Shaping a nanobody against a bacterial protein

The target is a bacterial large polyvalent protein-associated domain-containing protein, or possibly one domain of it: MLTFEKVLEVFGDYLQQDPLYEVITTSHGYTLMAWEPRRNDWYKARYMETPEILMDSLLDTYANFMEDQITDNERDLTEQETDEIKRQCDLLRAKCMSK

The starting binder is a nanobody of 125 residues: EVQLVESGGGLVQPGGSLTLSCAASGFTFRINAMAWYRQAPGKKRELVAGISRSGSIKYMDSVKGRFTISRDNAKNSVYLQMNSLRAEDTAVYYCATIKDPLSALLIREEDVDLWGQGTLVTVSS

The predicted pose of the binder on its target:
């Protein structure tokens, strides 16, 4: 059974690198926060009801982060780069599902 | 221009199958979550299935095991394979796109950024 602790362990290194997203605890549990640099402020917060929802959300933010790192927002990904990001996402998902 | 165009709707008998397609243009398709919604007469529009950028999938309970969502980023398209169709599946089916990754599995109608015009599916004998 997937736990929040497992997801945060697997995504820990990524979360320390990505300045746009942060996972916090609140009185309602885990919340994923999104930062808008143009406003110098948070623009969205979403309650993460289950570890699966958190994992799936972080896979998408991770993919966005990797694309930004690779392209510096100045070009599209190549097919090889797209495949590599997918492979990395599949590995992170598999790590979450392992013991 | 920015648009979603559904196709593949029609009349089909109970127990039959149908494939819906949605072609996207005018935006970067691969980074968005995609979803199918449906609206039957006199009912609220409801999520049928969604697929995130990373391939995570959600189905409404009544279609699990019968419907399959998939995406083809090379063709900027999302598909809904509908098998074992029932009368209650009769509805206008809408393609939707969601830009925000925080909405990946929480595909909420209020988070939809763009809607297609819809394609009618009628299941009747």
């Amino acid at each position: 059974m997937l736990t929040f602790e497992k997801v945060l362990e697997v995504f820990g290194d990524y979360l320390q690198q990505d300045p746009l997203y942060e996972v916090i605890t609140t009185s309602h549990g885990y919340t994923l926060m999104a930062w808008e640099p143009r406003r110098n402020d948070w623009y969205k917060a979403r309650y993460m009801e289950t570890p699966e929802i958190l994992m799936d959300s972080l896979l998408d933010t991770y993919a966005n982060f990797m694309e930004d790192q690779i392209t510096d927002n100045e070009r599209d990904l190549t097919e090889q780069e797209t495949d590599e990001i997918k492979r990395q996402c599949d590995l992170l998902r598999a790590k979450c599902m392992s013991k | 221009e920015v648009q979603l165009v559904e196709s593949g709707g029609g009349l089909v008998q109970p127990g039959g199958s149908l494939t819906l397609s949605c072609a996207a243009s005018g935006f970067t398709f691969r980074i968005n979550a995609m979803a199918w919604y449906r609206q039957a007469p006199g009912k609220k529009r409801e999520l049928v299935a969604g697929i995130s950028r990373s391939g995570s999938i959600k189905y409404m309970d009544s279609v699990k095991g019968r419907f399959t969502i998939s995406r083809d980023n090379a063709k900027n398209s999302v598909y809904l394979q509908m098998n074992s169709l029932r009368a209650e599946d009769t509805a206008v089916y809408y393609c939707a796109t969601i830009k925000d990754p925080l909405s990946a599995l929480l595909i909420r109608e209020e988070d939809v950024d763009l809607w297609g015009q819809g394609t009618l599916v009628t299941v009747s004998s």

Numbering runs sequentially along each chain, with no antibody scheme. Every structure and binding effect here is computed, and none has been measured.

The site spans an acidic helical face, carrying target D56, D60, E67 and D68, and neighbouring strands carrying Y21, L32, A34, K44 and R46. At the start, binder R30 in CDR1 and R53 in CDR2 form salt bridges with target E67, while the CDR2 serines S54 and S56 hydrogen-bond to target D60 and D56 respectively. CDR3 touches both helix and strands. Each round alters the best design so far, called the incumbent.

In round 1, A104→R in the binder produces much looser predicted binding than the starting design. This CDR3 alanine only grazes target D60. Arginine might seem a natural partner for that acid, but the variant has no reliable pose from which to read contacts. Perhaps there is too little room, and alanine stays.

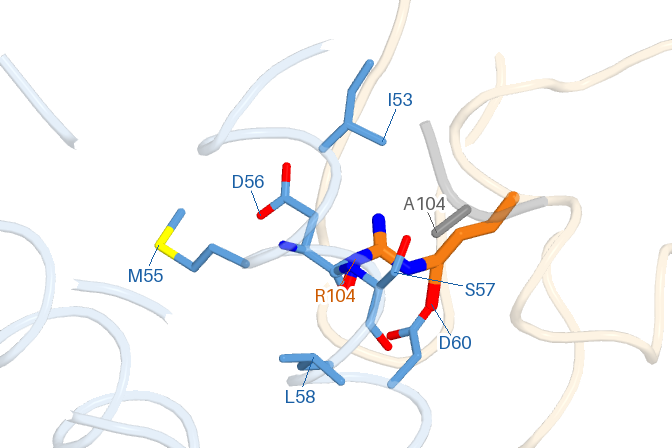
A104→R, with the old side chain gray, the new one orange and target residues, including D56, S57 and D60, blue. Only one of the repeated predictions is pictured each time, with dashes for its possible hydrogen bonds; the text follows the consensus of the predictions, so the two can differ.

Round 2 tries S56→E, and predicted binding goes down steeply. The CDR2 serine hydrogen-bonds to target D56 and R93. The variant cannot be placed with confidence, but a longer, negative side chain would plausibly repel D56. The swap is dropped.

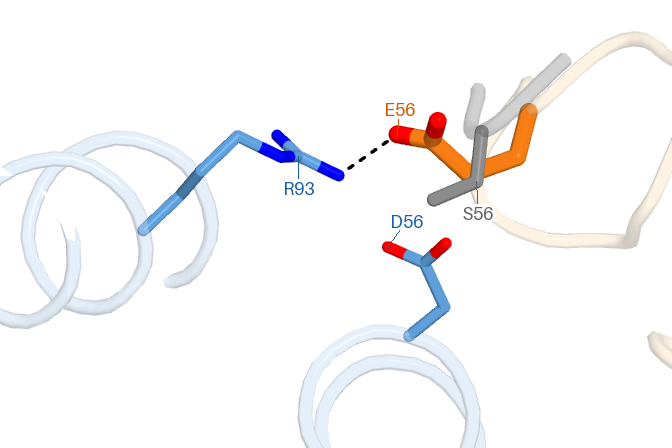
Binder S56→E beside target D56 and R93.

Introducing P101→F in round 3 greatly decreases predicted affinity. The CDR3 proline rests against target D60 and T61, whereas the variant's pose is uncertain. Phenylalanine adds bulk and removes proline's restraint on the backbone, and either could be the cost. Proline remains.

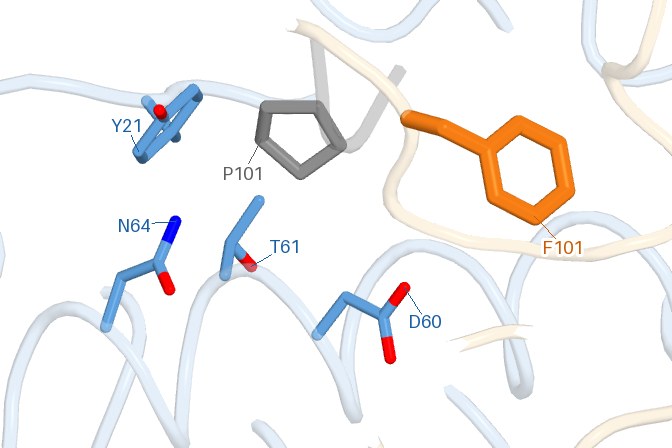
Binder P101→F laid onto the earlier pose, with target Y21, D60, T61 and N64.

Swapped into the incumbent in round 4, I31→R boosts predicted binding. Isoleucine at this CDR1 position merely brushes target E67. Arginine lies against target N64 and E67 and forms salt bridges with E67 and D68, so its reach and positive charge appear to suit this acidic stretch. The variant becomes the incumbent.

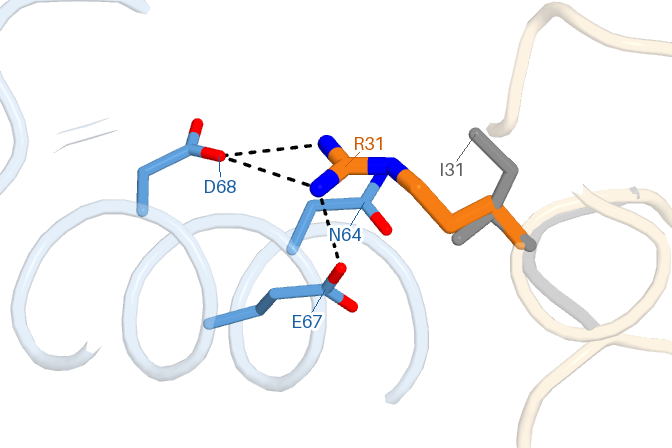
Binder I31→R beside target N64, E67 and D68.

In round 5, R31→T produces looser modelled binding than the incumbent. Threonine hardly reaches target E67, and the salt bridges vanish, probably because it is short and neutral. Binder L105 also loses its packing against target D56. Arginine is kept.

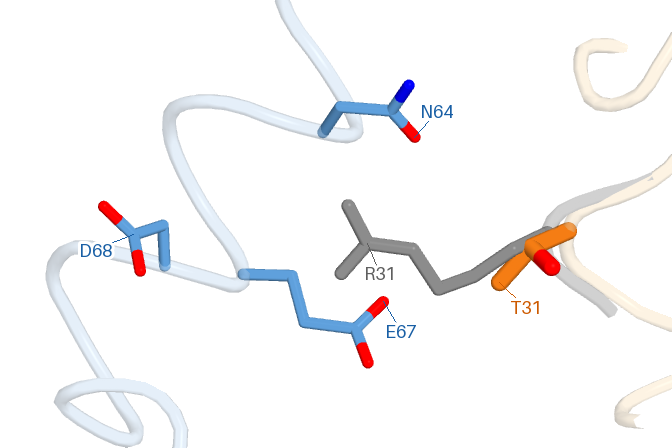
Binder R31→T beside target N64, E67 and D68.

With L102→N in round 6, predicted binding falls sharply. The CDR3 leucine nestles among target Y21, L32, A34, K44 and R46, and no dependable pose emerges with asparagine. This incumbent may rely on that nonpolar packing, though there are no new contacts to confirm it. Leucine stays.

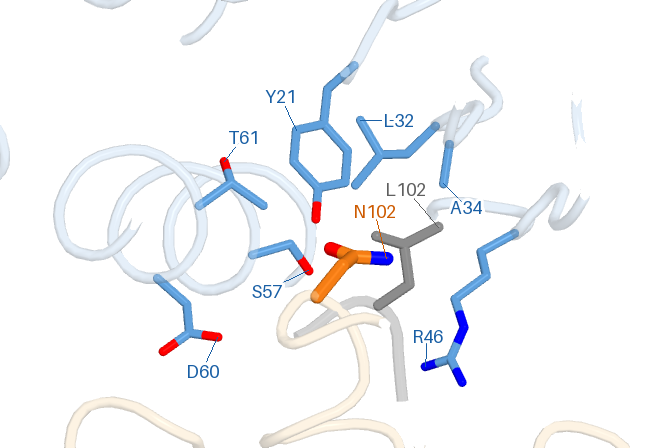
Binder L102→N among target Y21, L32, A34 and R46.

Introducing R31→N in round 7 strongly decreases computed affinity. Asparagine hydrogen-bonds to target E67, but gives up arginine's packing and its salt bridges to E67 and D68. A neutral hydrogen bond seems a poor substitute for charge pairing, and the incumbent stands.

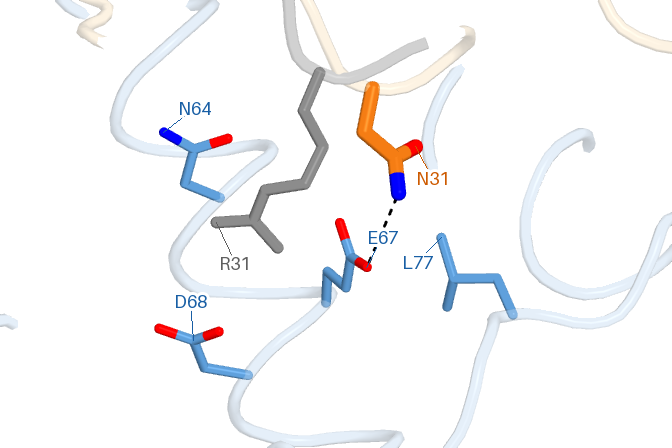
Binder R31→N with target N64, E67, D68 and L77.

Swapped in together in round 8, R31→Y + D100→A severely impair predicted binding. Tyrosine touches target N64 and hydrogen-bonds to D68 and N73, without arginine's salt bridges. In CDR3, alanine loses aspartate's bridge to target K44 and only skims Y43 and K44, although binder D111 now pairs with that lysine. Either loss of charge could contribute, and neither swap is kept.

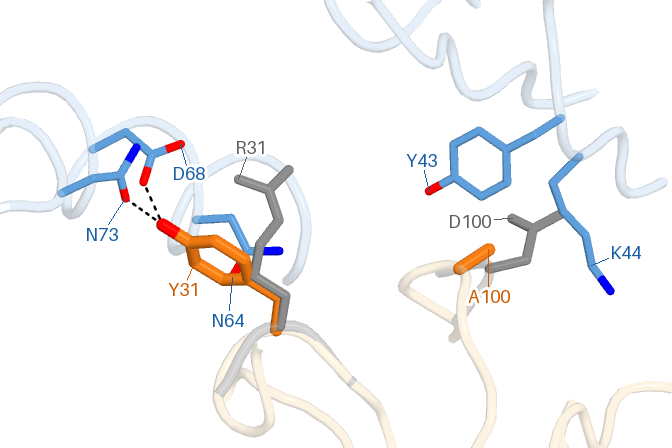
R31→Y + D100→A, with the old binder laid onto the new pose, near target K44, N64, D68 and N73.

In round 9, A33→I + L106→Q produce tighter predicted binding than the incumbent. In CDR1, A33 has no steady target contact, and isoleucine just reaches target D60. In CDR3, glutamine preserves leucine's packing against target I53 and adds hydrogen bonds to the backbone of target Y47 and E49, plus one from its own backbone to target R46. The backbone of binder R53 also gains a bond to target D60. Glutamine's polar tip may suit this edge of the site, but the credit cannot be divided between the swaps. Both carry forward.

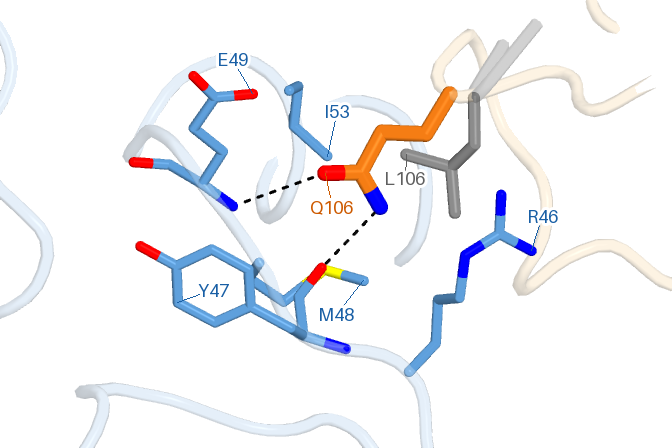
Binder L106→Q with target R46, Y47, E49 and I53.

Round 10 tries L105→G, and predicted binding goes up. The CDR3 leucine by now makes only glancing contact with target D56, whereas glycine's backbone hydrogen-bonds to target S57. CDR2 gains too: binder S52 bonds to target D60, binder S54 to target R93, and binder K58 forms a salt bridge with target D56. Some contacts of binder D100, L102 and Q106 lapse. Removing the side chain may let the loops settle against the helix, and glycine joins the incumbent.

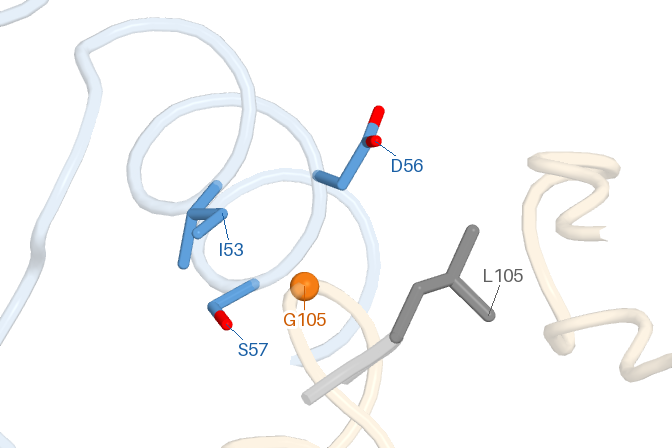
Binder L105→G with target I53, D56 and S57.

Introducing R31→Y + R108→S in round 11 greatly decreases modelled affinity. Serine in CDR3 removes a positive charge close to target R46, along with most of the contact there. Tyrosine leans on target E67 and L77 and bonds to the L77 backbone, but the R31 salt bridges disappear, as do those from binder R30 to target E67 and D76. The CDR1 losses probably outweigh any relief of repulsion, though R108→S is not tested alone. Both swaps are discarded.

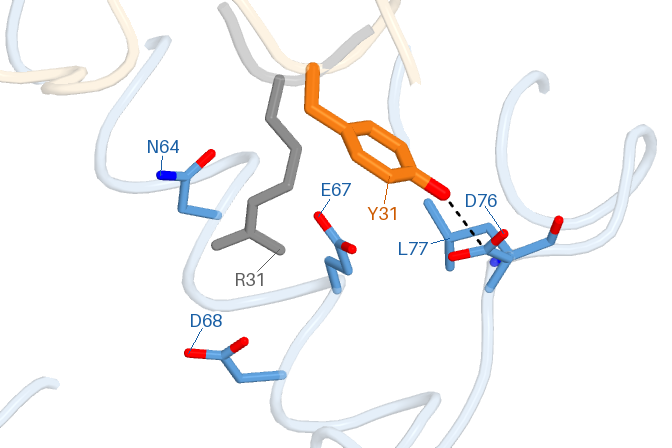
Binder R31→Y with target E67, D68, D76 and L77.

Placed in the incumbent in round 12, R31→T + G105→L heavily impair predicted binding. Threonine scarcely meets target N64 and E67 and forms no salt bridge. Leucine trades the backbone bond to target S57 for packing against D56, and binder S52 lets go of target D60. Earlier single swaps favor both R31 and G105, so each change likely contributes. The incumbent holds.

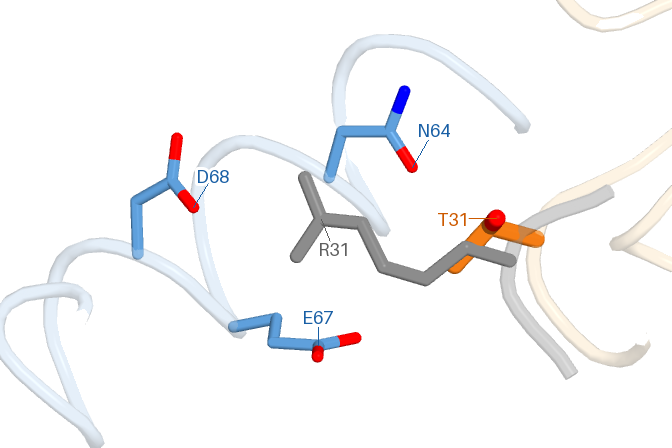
Binder R31→T near target N64, E67 and D68.

In round 13, R31→S + S54→R produce far looser computed binding. The pose shifts, and binder S31 bonds to target N73 instead of pairing with the acids. Binder S54 had fitted against target L59 and C89 while bonding to D60 and R93. Its replacement lies by target A63 and L77, bonds to N64 and bridges to E67. That new bridge apparently cannot repay the disruption of both loops, and the pair is dropped.

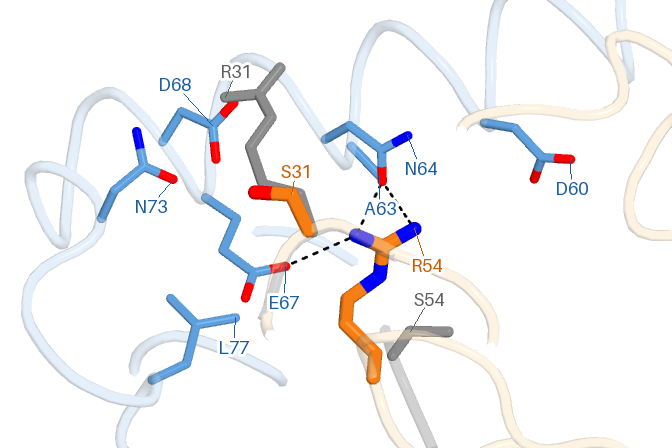
R31→S + S54→R, with the old binder laid onto the new pose, near target D60, N64, E67 and N73.

With G105→A in round 14, predicted binding goes down. Alanine touches target I53 but lacks glycine's backbone bond to target S57. CDR3 gains some packing, while binder S52, S54 and S56 lose hydrogen bonds to target D60, R93 and D56 respectively. Even a methyl group seems enough to change how the binder sits, so glycine stays.

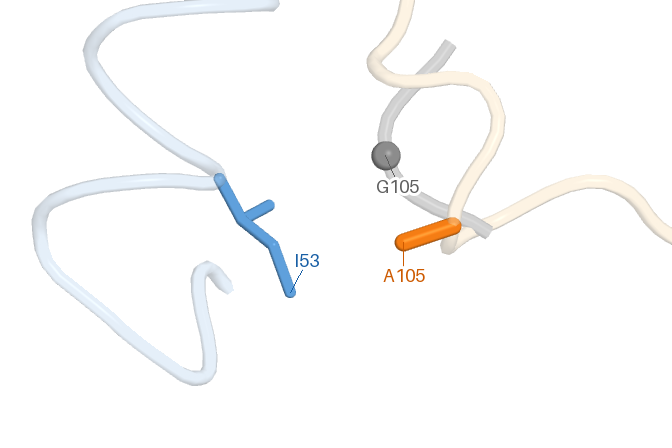
G105→A beside target I53, with the old binder laid onto the new pose.

Introducing L102→M in round 15 leaves predicted affinity about unchanged. Methionine keeps the packing against target Y21, L32 and K44 and the backbone bond to target S57, exchanging contact with R46 for A34. Two nonpolar side chains of similar size appear interchangeable here, and the incumbent retains leucine.

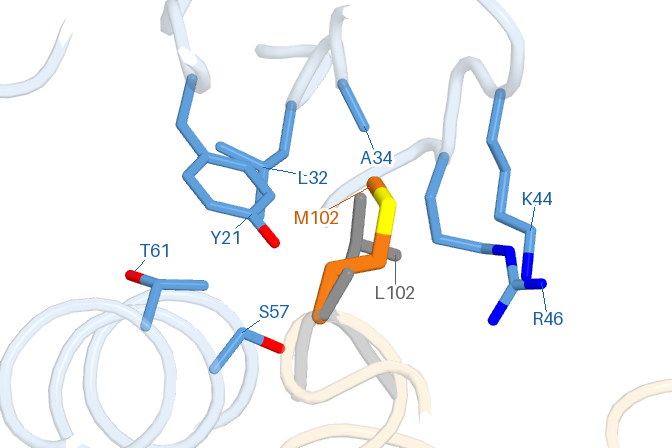
Binder L102→M among target Y21, L32, A34, K44 and S57.

Swapped into the incumbent in round 16, P101→K badly impairs modelled binding. Proline lies against target D60, T61 and N64, while lysine keeps only N64 and finds no salt bridge. Binder D100 also loses a hydrogen bond to target Y43. Taken with the phenylalanine result, this suggests that the compact, rigid ring matters. Proline is kept.

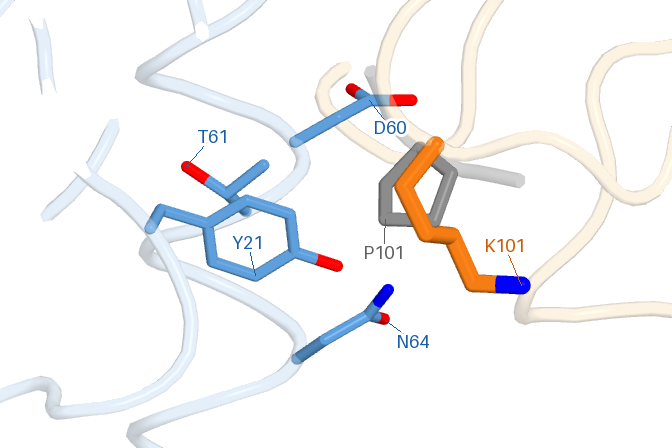
Binder P101→K with target Y21, D60, T61 and N64.

In round 17, L102→N produces roughly equivalent predicted binding, and leucine stays. Asparagine retains contact with target Y21 and the backbone bond to target S57, but sheds the packing against L32, K44 and R46. The links from binder S54's side chain to target R93 and from binder D111 to target K44 also go. The contacts do not explain why so much can be lost so cheaply. The same swap is very costly in round 6, so the changes adopted since then may make the interface less dependent on this side chain.

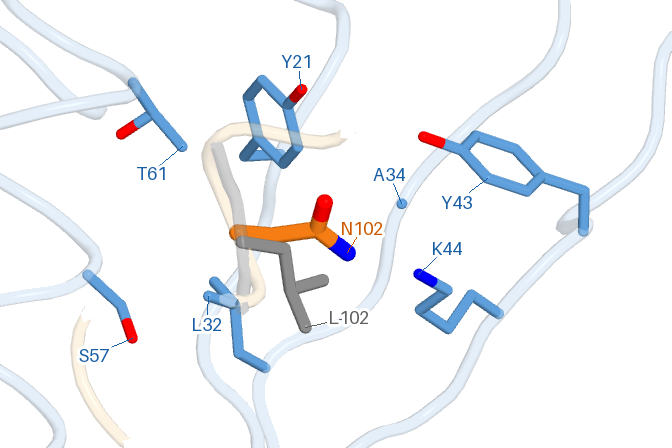
Binder L102→N among target Y21, L32, K44 and S57.

The best design overall comes from round 10 and carries I31→R + A33→I + L105→G + L106→Q. It has a confidently modelled interface and is predicted to bind far better than the start.

Its sequence is: EVQLVESGGGLVQPGGSLTLSCAASGFTFRRNIMAWYRQAPGKKRELVAGISRSGSIKYMDSVKGRFTISRDNAKNSVYLQMNSLRAEDTAVYYCATIKDPLSAGQIREEDVDLWGQGTLVTVSS

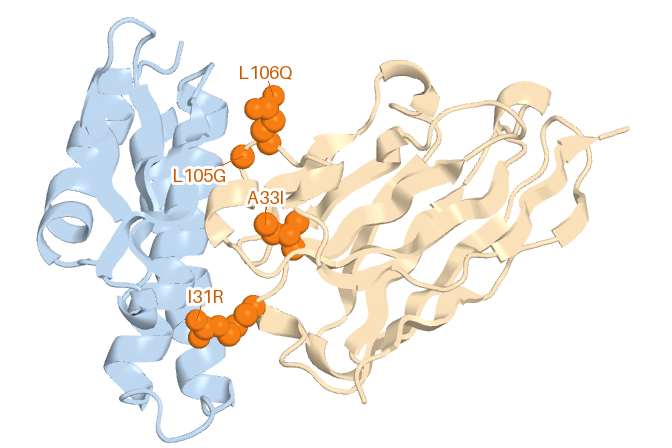
The whole final complex, with the target pale blue, the binder pale orange and side chains that differ from the start as orange spheres.

The predictions favor a binder that meets target E67 and D68 with long, positive side chains. Binder R31 is the clearest case, preferred to every neutral residue tried there, with R30 and R53 also pairing with target E67. Around target D56, D60 and R93, the favored design uses small hydrogen-bonding serines at binder positions 52, 54 and 56, supported by K58.

In CDR3, the predictions favor compact residues against the helix: proline at 101, alanine at 104 and glycine at 105. Binder D100 and D111 supply acids for target K44 and R46. Binder position 102 accepts leucine, methionine or asparagine in the final background, though asparagine fares poorly in an earlier one, and I33 and Q106 are supported only as a pair. The changes to avoid are removing the charge at binder position 31, placing an acid at 56, and adding bulk at 101, 104, 105 or probably 54. Even on this acidic face, a positive side chain appears to help only where it has room to reach a partner.